Fitting a Nanobody to a Greasy, Acidic Surface

How can one binder cover exposed hydrocarbon while satisfying the negative charges beside it? That is the problem at this site on bacterial D-alanine--poly(phosphoribitol) ligase subunit 2, where phenylalanine and valine lie close to aspartate and glutamate. Every structure and outcome here is a computed view of the interface, with no laboratory measurement behind it.

The target: METLLKILAELRPDVDFEENKELVDSGELDSFDIVSLVGELCEAYEIQIGAEDIIPENFNSVEAIMALVKRLQED

The starting nanobody: QVQLQESGGGLVQAGDSLRLSCAASGRTSSINVMGWFRQAPGKEREFVAASGRISFYDDSVKGRFTISRNNAKNTVYLQMNSLKPEDTAVYYCVARVRVRPRGSGPGPLVDYWGQGTQVTVSS

Here is the predicted structure of the unmutated complex.
């Protein structure tokens, strides 16, 4: 969790990631941000994230992003 | 510290293909992601495609456009097939570059933009 919050703060220091539960749906994170984030997550957590994983349900909140990471670590 | 040079735009007819190029120079080993945005007159700039750890496309171009990269030349390409009049826009190359080490504070990633290249698709 701390690693994820650090990655997010470095990516977009202007965004309140812990309070926003509609990061994608509100437009706060755009598709370019998400591709950038995917690269950081894959490196930090040593996981593979595919295009099929890039859906709003997986990226709308910090909790959703962390759940995606944990699911992919178990694969 | 990254410079982007776009090329390949032009005037074509609907159904034609074009290939855009964007050559990056400078500190290119620090590039996190490269991609393309476009802006039509009177509209907001919109995402087209990005190439990073994965490639990702806006739904409006998926299946028609392909982003690819030549790492040896630090060049990203956008192959645009089956062009439609609604694809008419200025296409901008963008690179997100890590300008400070991880953990060095907020905002270590900076976006650099090209000058844009015009693509016009006539019906």
């Amino acid at each position: 969790m701390e690693t994820l919050l650090k990655i997010l703060a470095e990516l977009r220091p202007d965004v309140d990631f812990e309070e926003n539960k509609e990061l994608v749906d509100s437009g706060e994170l755009d598709s370019f941000d998400i591709v950038s984030l995917v690269g950081e997550l894959c490196e930090a957590y040593e996981i593979q994230i595919g295009a099929e994983d890039i859906i709003p349900e997986n990226f709308n909140s910090v909790e959703a992003i962390m759940a995606l990471v944990k699911r992919l670590q178990e694969d | 510290q990254v410079q982007l040079q776009e090329s390949g735009g032009g005037l074509v007819q609907a159904g034609d293909s074009l290939r855009l190029s964007c050559a990056a120079s400078g500190r290119t080993s620090s590039i996190n992601v490269m991609g393309w945005f476009r802006q039509a007159p009177g509209k907001e700039r919109e995402f087209v495609a990005a190439s990073g750890r994965i490639s990702f496309y806006d739904d409006s171009v998926k299946g028609r456009f392909t982003i690819s990269r030549n790492n040896a030349k630090n060049t990203v390409y956008l192959q645009m097939n089956s062009l439609k009049p609604e694809d008419t826009a200025v296409y901008y190359c963008v690179a997100r570059v890590r300008v400070r080490p991880r953990g060095s504070g907020p905002g270590p990633l900076v976006d650099y933009w090209g000058q844009g290249t015009q693509v016009t698709v006539s019906s």

Numbering runs sequentially along each chain, without an antibody scheme. Each round makes replacements in the incumbent, the best nanobody so far, and is judged against it.

1. What happens on changing arginine 53 to isoleucine, phenylalanine 56 to tyrosine and arginine 96 to tyrosine? The variant underperforms badly in silico, with no dependable binding arrangement. In the incumbent, Arg53 meets the target's Cys42, Phe56 covers its Ser31, Val35 and Ile54, and Arg96 lies against its Phe32 while pairing with its Asp33. Tyrosine cannot supply that positive charge, one possible cause.

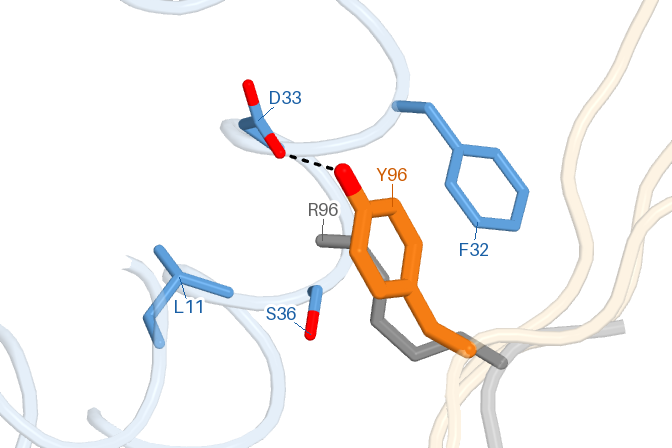
Arginine 96 to tyrosine near target Phe32 and Asp33, with the old side chain gray, the new one orange and target residues blue. Each close-up shows one of several predicted models, with close polar atoms joined by dashes; the text counts only contacts that most of the models share.

2. How about arginine 53 to tyrosine, arginine 98 to glutamine, arginine 102 to glutamate and serine 104 to aspartate? These are predicted to diminish binding. Tyr53 spreads across the target's Val38, Gly39 and Cys42, but CDR3 loses the salt bridges from Arg98 to the target's Glu10 and Glu40, and from Arg102 to its Glu40 and Glu43. A more negative loop probably suits this acidic surface poorly.

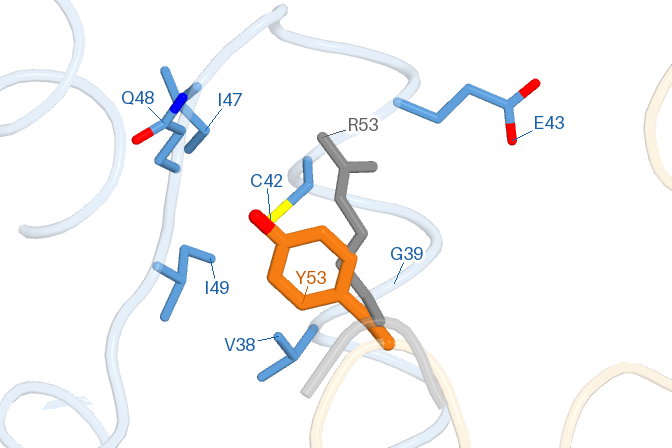
Arginine 53 to tyrosine near target Val38, Gly39 and Cys42.

3. What follows from phenylalanine 56 to lysine, arginine 96 to tryptophan and glycine 107 to histidine? The nanobody is predicted to bind far more weakly, and its placement becomes uncertain. Lysine puts charge where a ring covered the target's Val35, while tryptophan cannot form the salt bridge to its Asp33. Either could be costly.

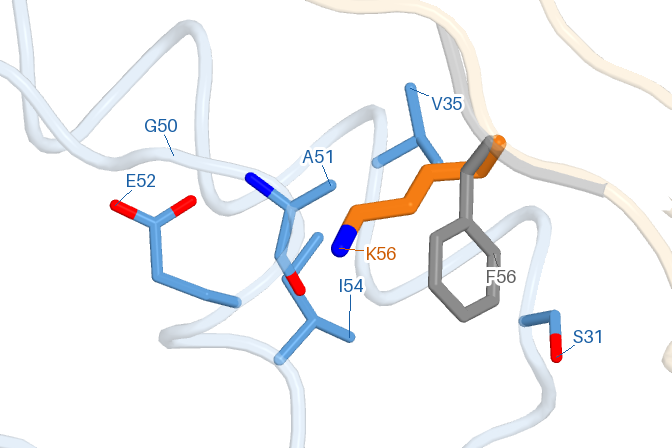
Phenylalanine 56 to lysine, overlaid on the earlier pose, near target Ser31, Val35 and Ile54.

4. Where do asparagine 32 to arginine, glycine 52 to serine, isoleucine 54 to valine and leucine 109 to methionine lead? This variant outperforms in silico and becomes the incumbent. Arg32 trades hydrogen bonds to the target's Ser36 and Glu40 for salt bridges to its Glu40 and Glu43, while Arg102 loses its grip. Ser52 hydrogen-bonds to the backbone of the target's Val35. Val54 keeps the target's Val38 and Ile54 and adds its Gly50 and Ala51, perhaps because a shorter side chain settles closer. Met109 shifts from the target's Leu11 to its Glu40. The credit cannot be divided.

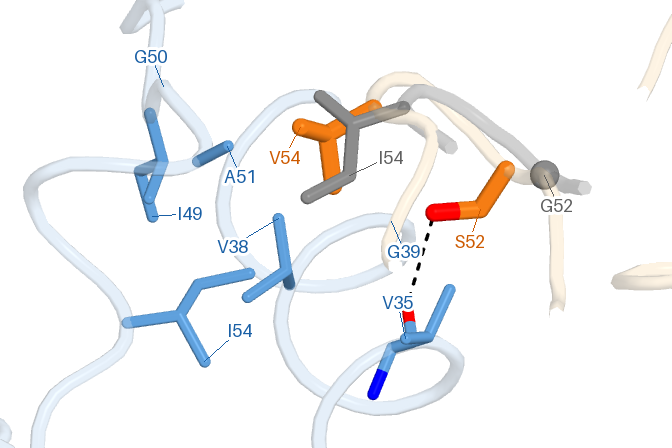
Isoleucine 54 to valine and glycine 52 to serine near target Val35, Val38, Gly50 and Ala51.

5. What of methionine 34 to phenylalanine, phenylalanine 56 to valine, arginine 96 to glutamine and glycine 107 to asparagine? Together they are predicted to diminish binding sharply. Val56 reaches only the target's Val35, and Phe34 makes no lasting contact. Gln96 and Asn107 hydrogen-bond to the target's Ser36 and Glu10 backbone respectively, apparently poor compensation for reduced packing and the lost bridge to its Asp33.

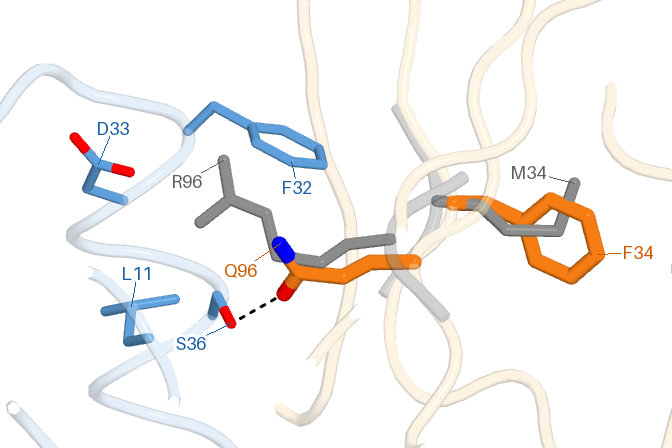
Arginine 96 to glutamine and methionine 34 to phenylalanine near target Phe32, Asp33 and Ser36.

6. How does the design take glycine 35 to aspartate, arginine 102 to lysine and proline 106 to alanine? It underperforms severely in silico, and no reliable complex emerges. Neither Arg102 nor Pro106 holds the target in the incumbent, but Gly35 sits just beside the target's Phe32. Crowding a charge against that ring is a plausible culprit.

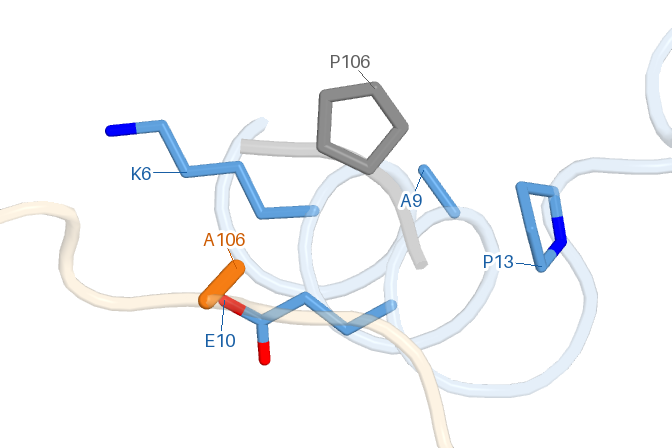
Proline 106 to alanine, overlaid on the earlier pose, near target Ala9, Glu10 and Pro13.

7. What comes of arginine 53 to alanine and proline 101 to glutamate? Predicted binding is essentially unchanged, and the incumbent stays. Ala53 gives up the target's Gly39 but still meets its Cys42, while position 101 remains out of contact. Arginine therefore seems dispensable at 53.

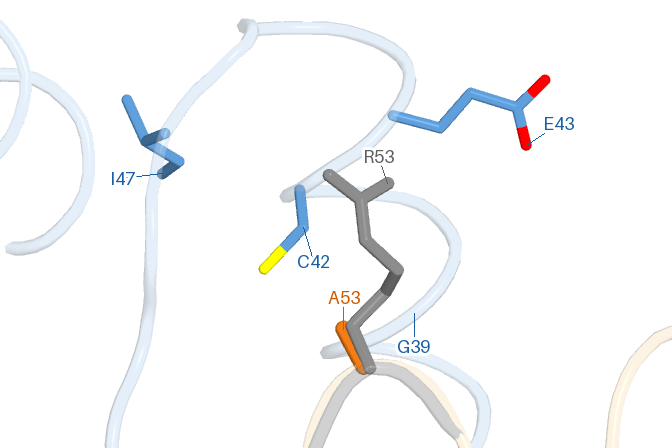
Arginine 53 to alanine near target Gly39 and Cys42.

8. And serine 52 to arginine, arginine 102 to lysine, proline 108 to isoleucine and aspartate 111 to threonine? The result is predicted to bind much more weakly. Arg52 gains salt bridges to the target's Glu40 and Glu43 but abandons its Val35 backbone, and Val54 slips off its Val38 and Gly50. The other replacements make little contact. Added charge pairs apparently cannot make up for a disturbed CDR2 fit.

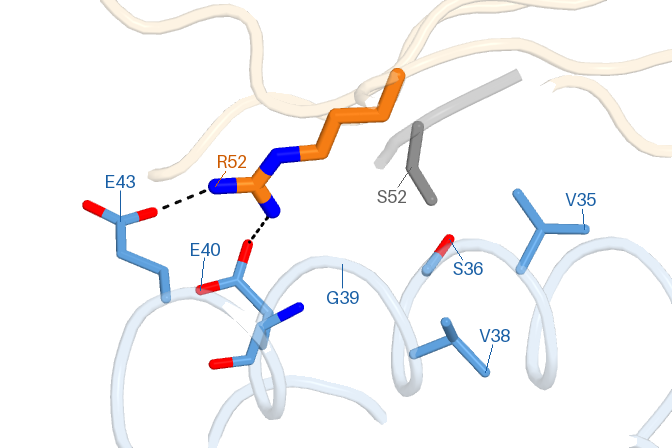
Serine 52 to arginine near target Val35, Glu40 and Glu43.

9. What do arginine 96 to histidine and glycine 107 to leucine do? They are predicted to diminish binding greatly, leaving no trustworthy model of the complex. Arg96 lies along the target's Leu11 and Phe32 and pairs with its Asp33, whereas Gly107 only skims its Glu10. Histidine, shorter and mostly neutral, is the likelier source of trouble.

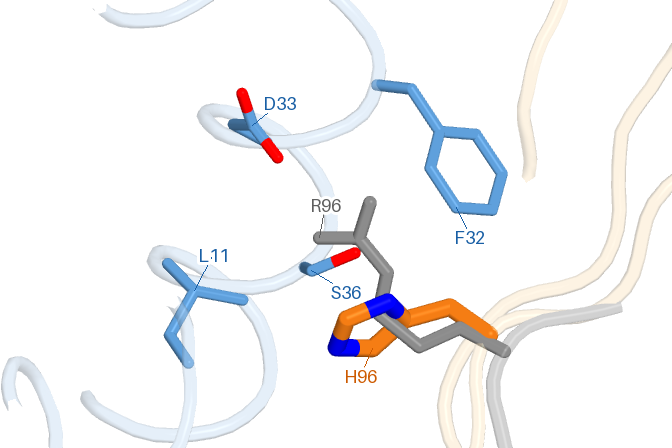
Arginine 96 to histidine near target Leu11, Phe32 and Asp33.

10. What is the effect of serine 51 to aspartate, valine 54 to isoleucine and valine 94 to tyrosine? The variant underperforms by a wide margin in silico. Tyr94 still meets the target's Phe32, but Asp51 finds no partner, Ile54 retains only the target's Val38, and Ser52 loses its backbone hydrogen bond. CDR2 seems to be dislodged, possibly by the new charge or bulk.

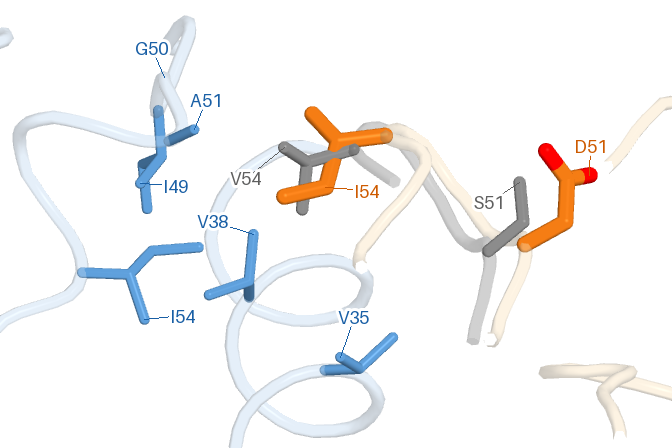
Valine 54 to isoleucine and serine 51 to aspartate near target Val35, Val38 and Gly50.

11. How do valine 33 to threonine, valine 97 to alanine and glycine 107 to tyrosine fare? They are predicted to boost binding, and all pass into the new incumbent. Threonine, shaped like valine, preserves contact with the target's Phe32 and Ser36 and adds a hydrogen bond to that serine, which may help. Ala97 stays clear of the target, and Tyr107 merely brushes its Glu10. Bulk is evidently tolerable at 107, deepening suspicion of the histidine in round 9.

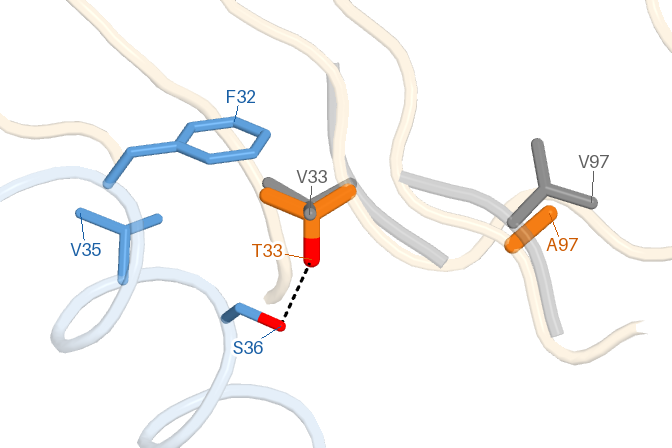
Valine 33 to threonine and valine 97 to alanine near target Phe32, Val35 and Ser36.

12. What about arginine 32 to leucine, valine 54 to phenylalanine and glycine 105 to aspartate? This nanobody is predicted to bind more weakly. Leu32 touches the target's Glu40 but forms no salt bridge. Phe54 gains the target's Val35 while losing its Gly50 and Ala51, and Asp105 brings like charge near its Glu10. Each could contribute.

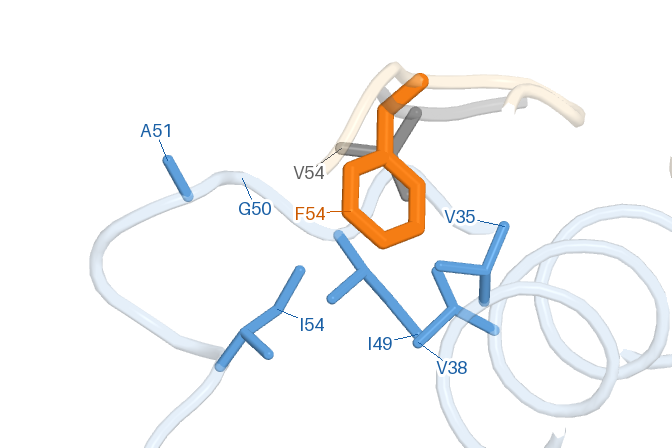
Valine 54 to phenylalanine near target Val35, Val38, Gly50 and Ala51.

13. What results from phenylalanine 56 to methionine, valine 94 to isoleucine, arginine 96 to methionine and proline 106 to arginine? The design underperforms heavily in silico, with no credible docking position. The old residues engage the target's Val35, Phe32, Asp33 and Glu10, respectively. Methionine can mimic the greasy stem of Arg96 but lacks its charged tip, which may matter.

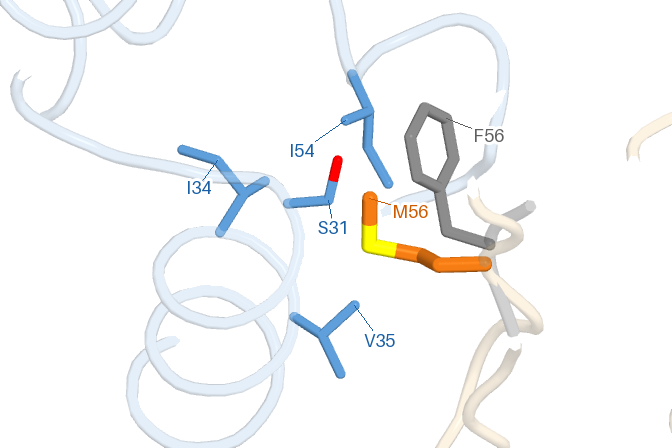
Phenylalanine 56 to methionine near target Ser31, Val35 and Ile54.

14. Where do valine 54 to arginine, arginine 102 to serine and proline 108 to lysine leave us? They are predicted to diminish binding. Arg54 hydrogen-bonds to the backbone of the target's Ile49 but leaves its Val38, Ala51 and Ile54. Ser102 forfeits the bridge to the target's Glu40 that Arg102 had regained, and Lys108 loses its Pro13. Position 54 again appears to prefer something compact and nonpolar.

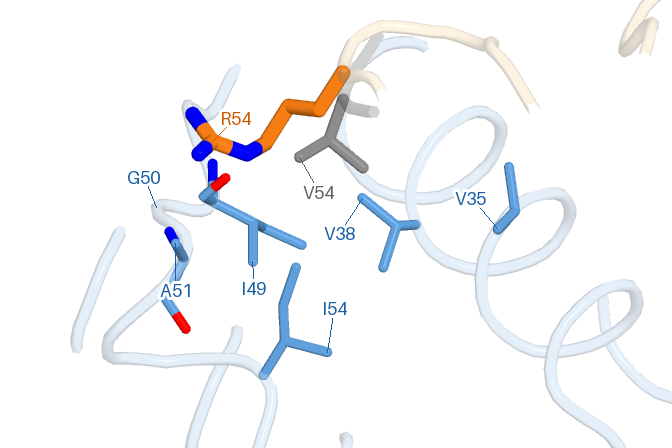
Valine 54 to arginine near target Val38, Ile49 and Gly50.

15. What happens with methionine 34 to tryptophan and proline 108 to valine? The variant is predicted to bind more tightly and becomes the incumbent. Direct contacts do not explain this: Trp34 only grazes the target's Phe32, and Val108 gives up its Pro13. Elsewhere Thr33, Arg96 and Met109 gain contact with the target's Val35, Ser36 and Glu40 respectively, although Arg98 loses its Glu40 bridge. The loops may be settling differently.

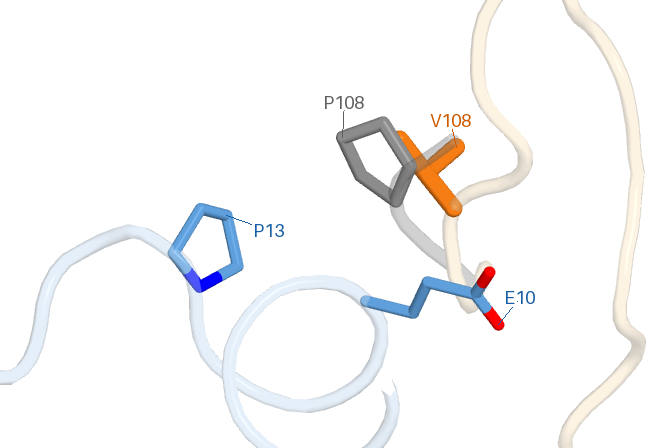
Proline 108 to valine near target Glu10 and Pro13.

16. How do threonine 33 to phenylalanine, alanine 50 to valine and valine 54 to tyrosine turn out? Predicted binding is far weaker, and no convincing arrangement is found. Thr33 and Ala50 fit against the target's Phe32 and Val35, and Val54 against its Val38 and neighboring loop. Enlarging them all probably overfills the space.

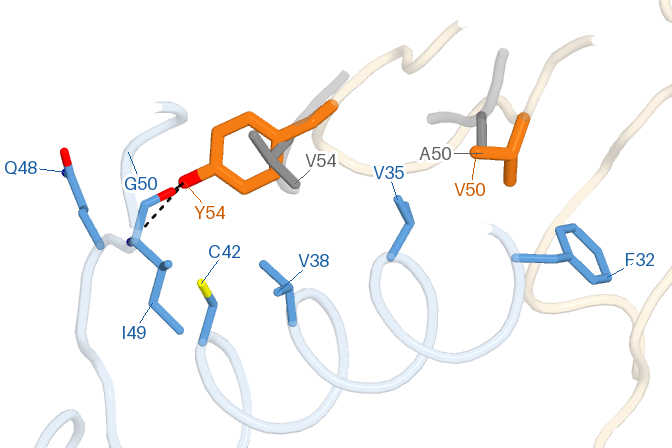
Valine 54 to tyrosine and alanine 50 to valine near target Phe32, Val35 and Val38.

The best design comes from round 15 and also carries the replacements of rounds 4 and 11. It far outperforms the start in silico, with a confidently modelled interface.

Its sequence: QVQLQESGGGLVQAGDSLRLSCAASGRTSSIRTWGWFRQAPGKEREFVAASSRVSFYDDSVKGRFTISRNNAKNTVYLQMNSLKPEDTAVYYCVARARVRPRGSGPYVMVDYWGQGTQVTVSS

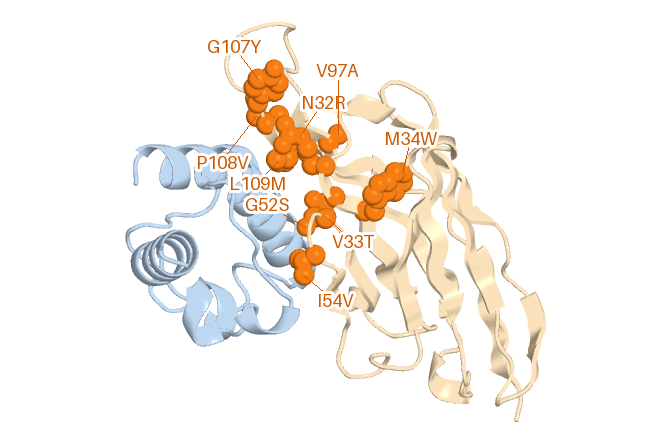
The whole final complex, with the target pale blue, the binder pale orange and side chains that differ from the start as orange spheres.

So what does this target want? The predictions favor enclosing its Phe32 and Val35 with the binder's aromatic Phe37, Phe47 and Phe56 and small Thr33, Ala50 and Val94. They favor a small hydrogen-bond donor at 52 for the target's Val35 backbone, and a compact valine at 54 between its Val38 and the loop bearing Gly50 and Ala51.

Around that patch, they favor arginines at binder positions 32, 96 and 98, facing the target's Glu40, Asp33 and Glu10, with Tyr107 and Met109 also resting against its Glu10 and Leu11 region. Every variant lacking Arg96 fares much worse, although that replacement never comes alone. Positions 53 and 101 look more forgiving. The predictions argue against crowding the small core residues, burying charge beside the greasy patch, and trading close packing for extra polar contacts.